Interviewer: What is the target?

Designer: A lytic transglycosylase domain-containing protein from Syntrophus, possibly just one domain of it.

Interviewer: And where does the 84-residue minibinder sit? Here are the sequences.

Target: MQHLKDKKADLGDRDLWIAADAIWRESQDRNVDYRLILALIEVESNYQHDVVSPDGSRGFMQLKPSTARVIAKKTDLSGNGPLNLFDPRVNIKIGVYFLSQLMTEFKTVRKALYAYNVGPHRAKRNIAKLPLHKDPQSPFTRRVMLAFQNNLSTLPAF

Starting binder: MTREEFLEKLEEIFEKYKDDQEKFKKKFLSLVKKNLNKKNYKQFESDFDRVMKVANELKKNKKQTFIIFLIIVLALLDKDEKEQ

The two are predicted to dock like this:
Amino acid sequence: MQHLKDKKADLGDRDLWIAADAIWRESQDRNVDYRLILALIEVESNYQHDVVSPDGSRGFMQLKPSTARVIAKKTDLSGNGPLNLFDPRVNIKIGVYFLSQLMTEFKTVRKALYAYNVGPHRAKRNIAKLPLHKDPQSPFTRRVMLAFQNNLSTLPAF
Amino acid sequence: MTREEFLEKLEEIFEKYKDDQEKFKKKFLSLVKKNLNKKNYKQFESDFDRVMKVANELKKNKKQTFIIFLIIVLALLDKDEKEQ
């Protein structure tokens, strides 16, 4: 326990600016509003870089390793080497790329967030079953949209 | 100053004053003022006050709050660089 406690205590200020830089740069590179990225990180991990969920999702943006491996090849992040999804730079780069792909595929932020949470295949099936003009409803999507709206009213657009 | 140099100095200020919020705010704002033009510093100052108010009201995570401030500064540094 002492060594695990020490690892958490070693996150330090460099990880804060690394995360900030990654969020800002990836938002510019992928044309994803940084205020949405902030909202998603808040709901997924509450800015805890070392969280693992029961389904194996990891880090700031709660990426499944299988999803991260596919996306990492597209970003040339690590080639075929292991990914450290607890590293904020790696996690945010892959997560924002994935989010950007979902936004393109699903056309609206709400549908993209639903797909982020349940996976794109399940999201496609469930959205196809909805009445015309109805968005998928989930606690996850609602929480992220509320955080995003707060960020839009509070944070500058640049 | 370069972005890397700015972030290094910010890390020093944070470590030295992490237990003194008013002194940290003063030192952080001084560093930002040195590195932004007058217009963008005024924008940052307004944004900082608004972010702090919301963070206190919603009891937001301290890591989140500092990341937000850093993003605002990084964005304004980029804006300054384009304007030069």

Designer: The structures and binding effects here are all computed, not measured. The binder's fourth helix lies across a largely hydrophobic surface that includes target L16, A20, W24, L38 and Y47. Its first helix sits by target D13 and W17, its third by T154 and P156. Each trial builds on the parent sequence, the best design so far.

Interviewer: What do L7W and E11F do in the first helix?

Designer: Together they are predicted to strengthen binding, and both enter the parent sequence. W7 rests on target W17 as leucine did. F11 keeps the contact with target D13 but not R14. Binder F14 now reaches target L16, while binder R3 loses its salt bridge to D21. Larger aromatic surfaces and one less acid beside D13 may help, but this trial cannot separate the mutations.

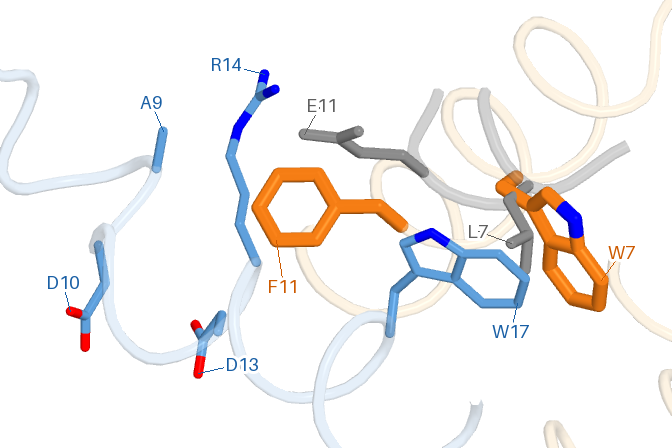
L7W and E11F near target D13, R14 and W17, with old side chains gray, new ones orange and target residues blue. Throughout, dashed lines are the polar contacts of just the one model drawn; the description keeps to bonds found in a majority of the models.

Interviewer: And E8Q, in the same helix?

Designer: It is predicted to be helpful and is carried forward. The glutamate had no stable contact, whereas glutamine hydrogen-bonds to target D13. Binder F11 also settles against target G12 and L16. Removing a negative charge plausibly lets the helix sit better beside the aspartate.

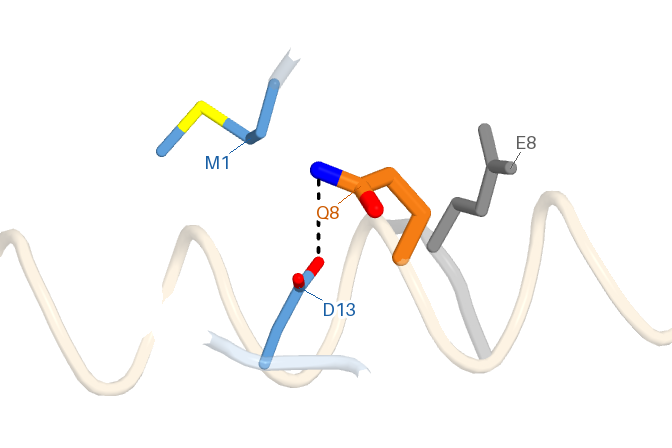
E8Q with target M1 and D13.

Interviewer: What about Q8D?

Designer: The prediction is weaker binding. Aspartate forms a salt bridge with target R14, but the hydrogen bond to D13 goes, and binder F11 leaves target G12 and L16. The new charge pair apparently cannot make up for that.

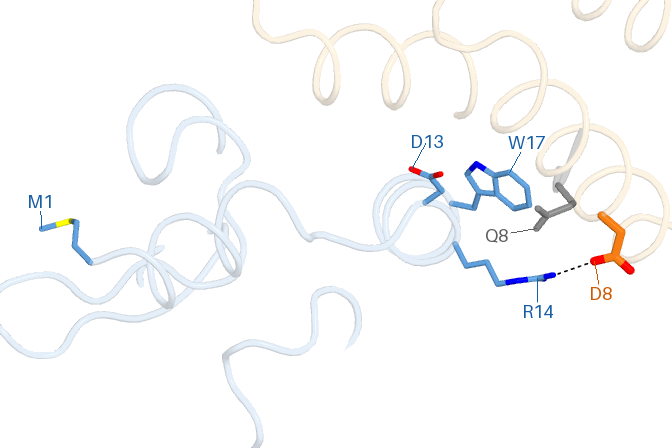
Q8D with target D13, R14 and W17.

Interviewer: How do E15V and L58K fare?

Designer: The pair is predicted to be harmless, with no gain, so the parent sequence stands. Neither side chain at binder position 15 holds a target contact. In the third helix, K58 lies against target N150, which leucine only grazed.

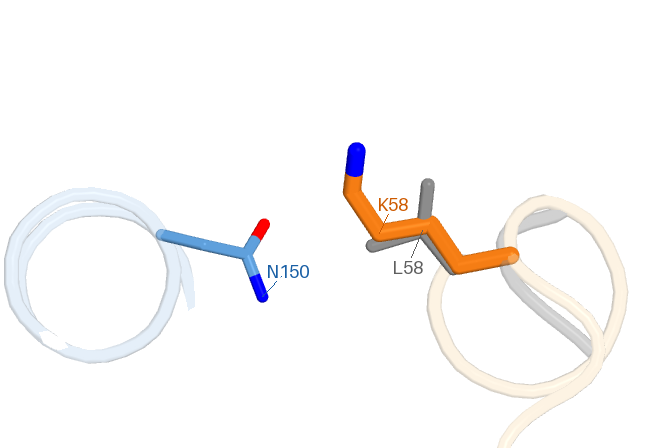
L58K beside target N150.

Interviewer: And L58R with D78R?

Designer: Predicted binding is about unchanged, and neither is kept. R58 hydrogen-bonds to target N150. At the end of the fourth helix, R78 gives up the aspartate's hydrogen bond to target W24 and salt bridge to R25. The effects may cancel, or both may be small.

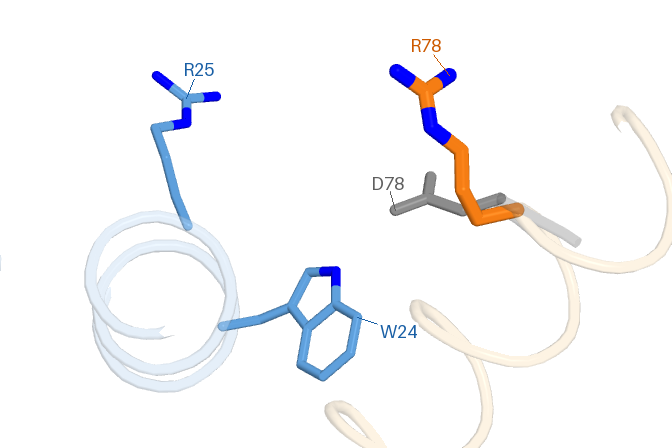
D78R near target W24 and R25.

Interviewer: What happens with Q64E, early in the fourth helix?

Designer: It is predicted to be harmful. Glutamine hydrogen-bonds to target E42 and lies against Y47. Glutamate still touches both, but replaces that bond with like charges side by side, a likely source of repulsion. Binder Q8 and F11 also lose some first-helix contacts.

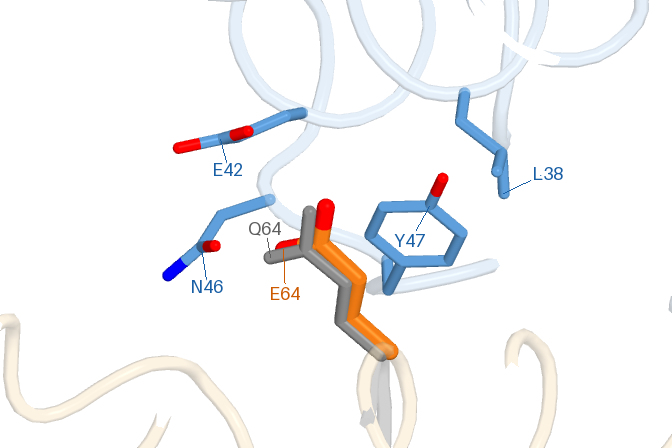
Q64E with target L38, E42 and Y47.

Interviewer: What does F11E do?

Designer: Restoring the glutamate is predicted to weaken binding. A salt bridge to target R14 replaces the ring's packing on G12, D13 and L16, and binder Q8 loses its hydrogen bond. Since W7 remains, this suggests that phenylalanine contributes in its own right.

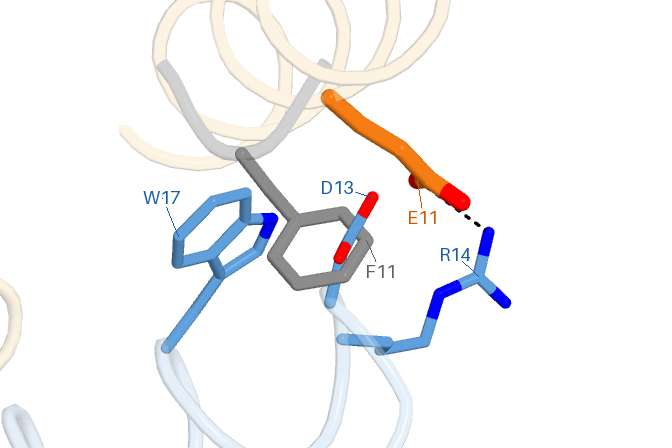
F11E near target D13, R14 and W17, with the old binder laid onto the new pose.

Interviewer: And R50L together with K60Q?

Designer: Binding is predicted to weaken. In the third helix, L50 still touches target T154 but cannot make arginine's hydrogen bond to its backbone. In the following loop, Q60 loses lysine's salt bridge to target E42. Either loss could be responsible.

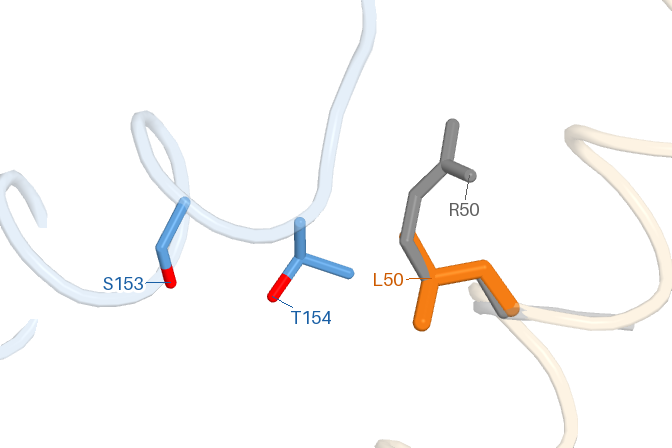
R50L beside target S153 and T154.

Interviewer: How about K60I?

Designer: This mutation is predicted to be harmful. Isoleucine makes no lasting contact where lysine lay against target E42 and paired with its charge. That argues for a positive side chain here, although several first-helix contacts also disappear.

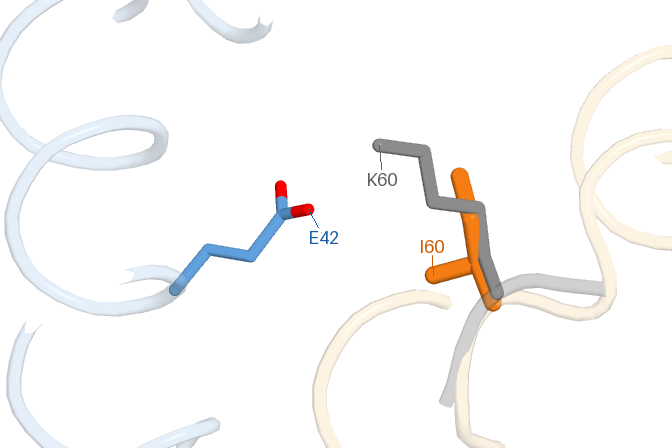
K60I near target E42.

Interviewer: What comes of Q64R and I71M?

Designer: They are predicted to weaken binding greatly. R64 gains a salt bridge to target E42 and a hydrogen bond to N151. M71, in the middle of the fourth helix, keeps target A20, I23, W24 and Y34 but loses L38. Binder Q8 and F11 lose contacts too. Arginine may be too bulky, or methionine may fit less snugly than branched isoleucine; the blame cannot be assigned.

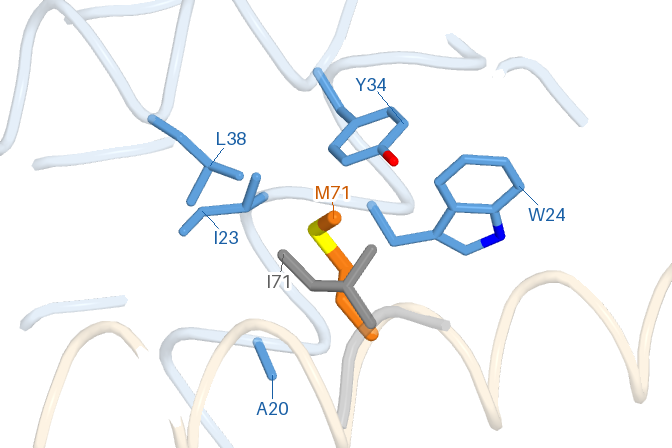
I71M among target A20, I23, W24, Y34 and L38.

Interviewer: What is the effect of Q8A?

Designer: It is predicted to weaken binding. Alanine cannot hydrogen-bond to target D13, and binder F11 comes away from target G12 and L16. Simply lacking a charge at position 8 seems insufficient.

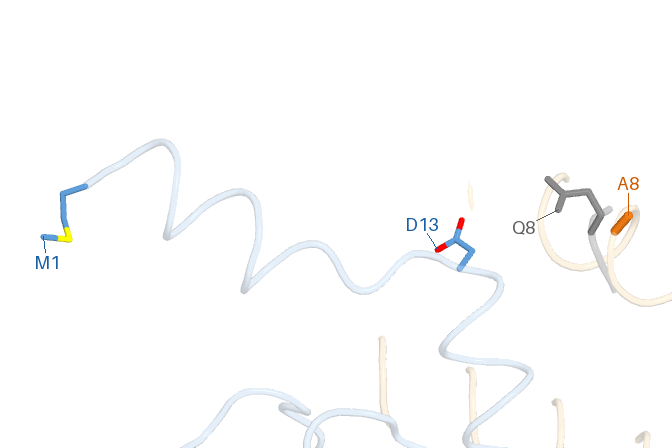
Q8A with target M1 and D13.

Interviewer: And F11K?

Designer: Lysine is predicted to be harmful here. It only brushes target G12, forms no salt bridge with D13, and loses the ring's contact with L16. With either charge faring worse than phenylalanine, this spot appears to favor hydrophobic packing.

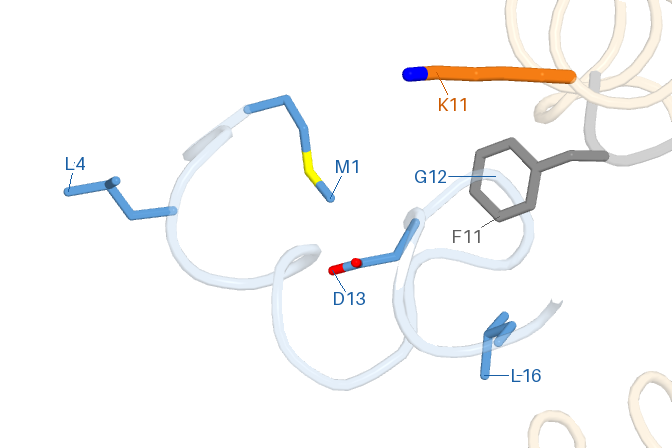
F11K near target G12, D13 and L16.

Interviewer: What about F14M with L74F?

Designer: Weaker binding is predicted. In the first helix, M14 touches target D13 instead of L16. In the fourth, F74 adds target W17 to leucine's contacts with A20, D21 and W24. Binder F11 also leaves target L16, so poorer coverage of that leucine may matter, though neither mutation is isolated.

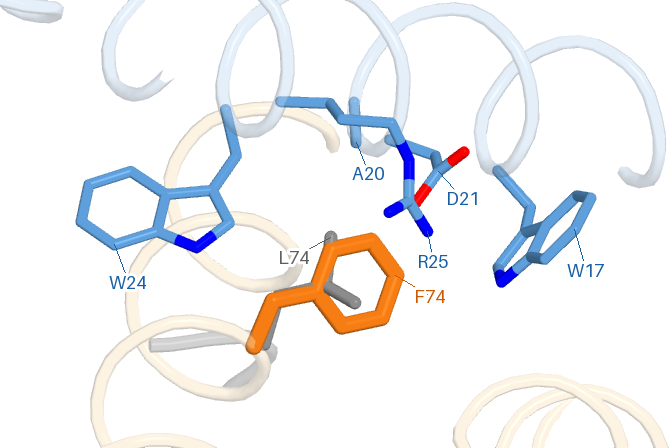
L74F with target W17, A20, D21 and W24.

Interviewer: How do V54W and L74K turn out?

Designer: They are predicted to be neutral together and are not kept. In the third helix, W54 extends valine's contact with target T154 to N150, N151 and L155, and hydrogen-bonds to the N150 backbone. K74 keeps target W24, loses A20 and D21, and puts its charge near R25. A gain may be offsetting a loss.

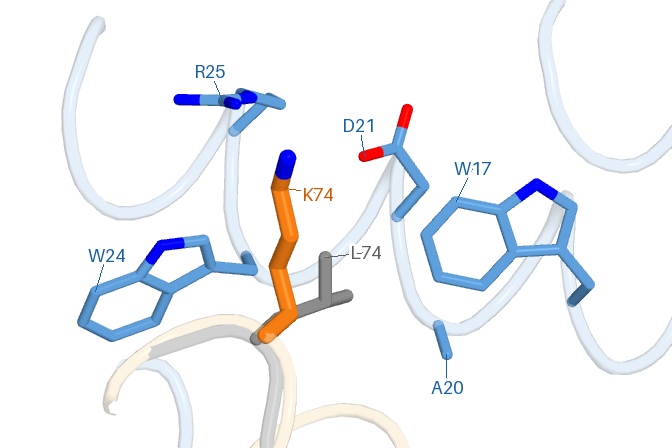
L74K with target A20, D21, W24 and R25.

Interviewer: And Q8M?

Designer: It is predicted to be harmless, and glutamine stays. Methionine has no persistent target contact, yet binder F11 keeps its packing. The hydrogen bond to target D13 therefore looks dispensable. Glutamine and methionine are both fairly long and uncharged, which may be what counts, but the contacts do not show why.

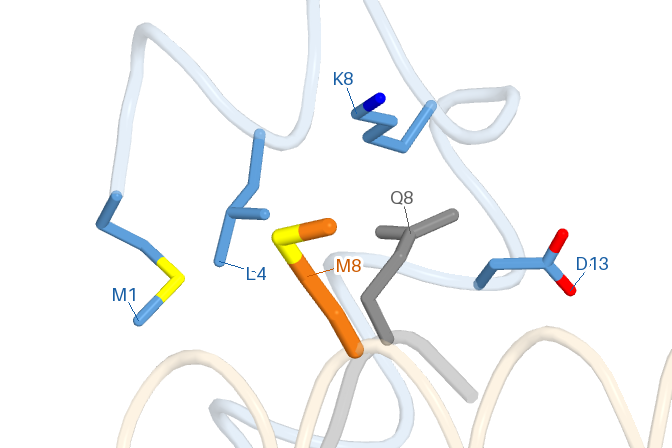
Q8M with target M1, L4, K8 and D13.

Interviewer: What does Q64F do?

Designer: It is predicted to weaken binding sharply. The ring lies against target L38 and Y47 but loses the hydrogen bond to E42, perhaps leaving that acid poorly satisfied. Binder F11 shifts from target G12 and L16 toward R14 and W17, suggesting that the bulk disturbs the wider fit.

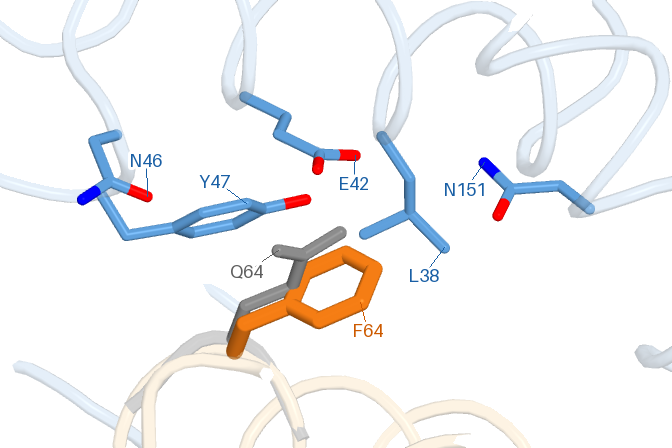
Q64F with target L38, E42 and Y47.

Interviewer: Which design is best overall?

Designer: The one carrying L7W, E8Q and E11F. It is predicted to bind far better than the start, and its interface is modelled with confidence.

Final binder: MTREEFWQKLFEIFEKYKDDQEKFKKKFLSLVKKNLNKKNYKQFESDFDRVMKVANELKKNKKQTFIIFLIIVLALLDKDEKEQ

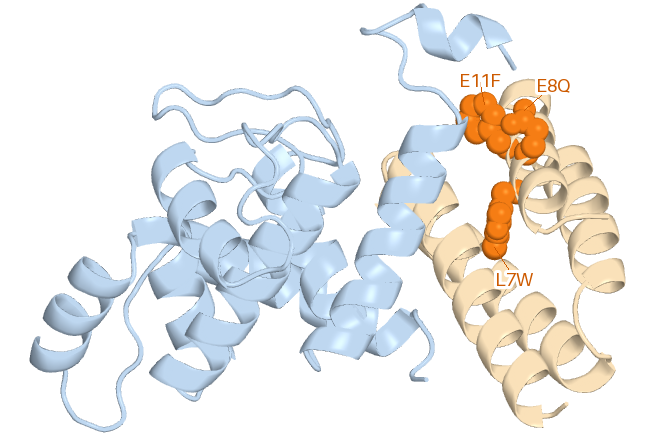
The whole final complex, target pale blue and binder pale orange, with side chains that differ from the start as orange spheres.

Interviewer: So what does this target want from a binder?

Designer: The predictions favor a hydrophobic fourth helix, with binder I67, I68, I71 and L74 covering the surface around target A20, W24 and L38, and I72, A75 and L76 meeting F158. That rests mostly on contacts, since none was changed alone. The same goes for binder R50 at target T154 and the aromatic W7 and F14 at target W17 and L16.

Single mutations give firmer guidance. The predictions favor phenylalanine at binder position 11 against target G12, D13 and L16, and a longer uncharged side chain, glutamine or methionine, at 8. Facing target E42, they favor lysine at binder position 60 and glutamine at 64. They disfavor an acid or alanine at 8, either charge at 11, loss of the positive charge at 60, and an acid or bulky ring at 64, even where the replacement offers a new salt bridge or extra packing.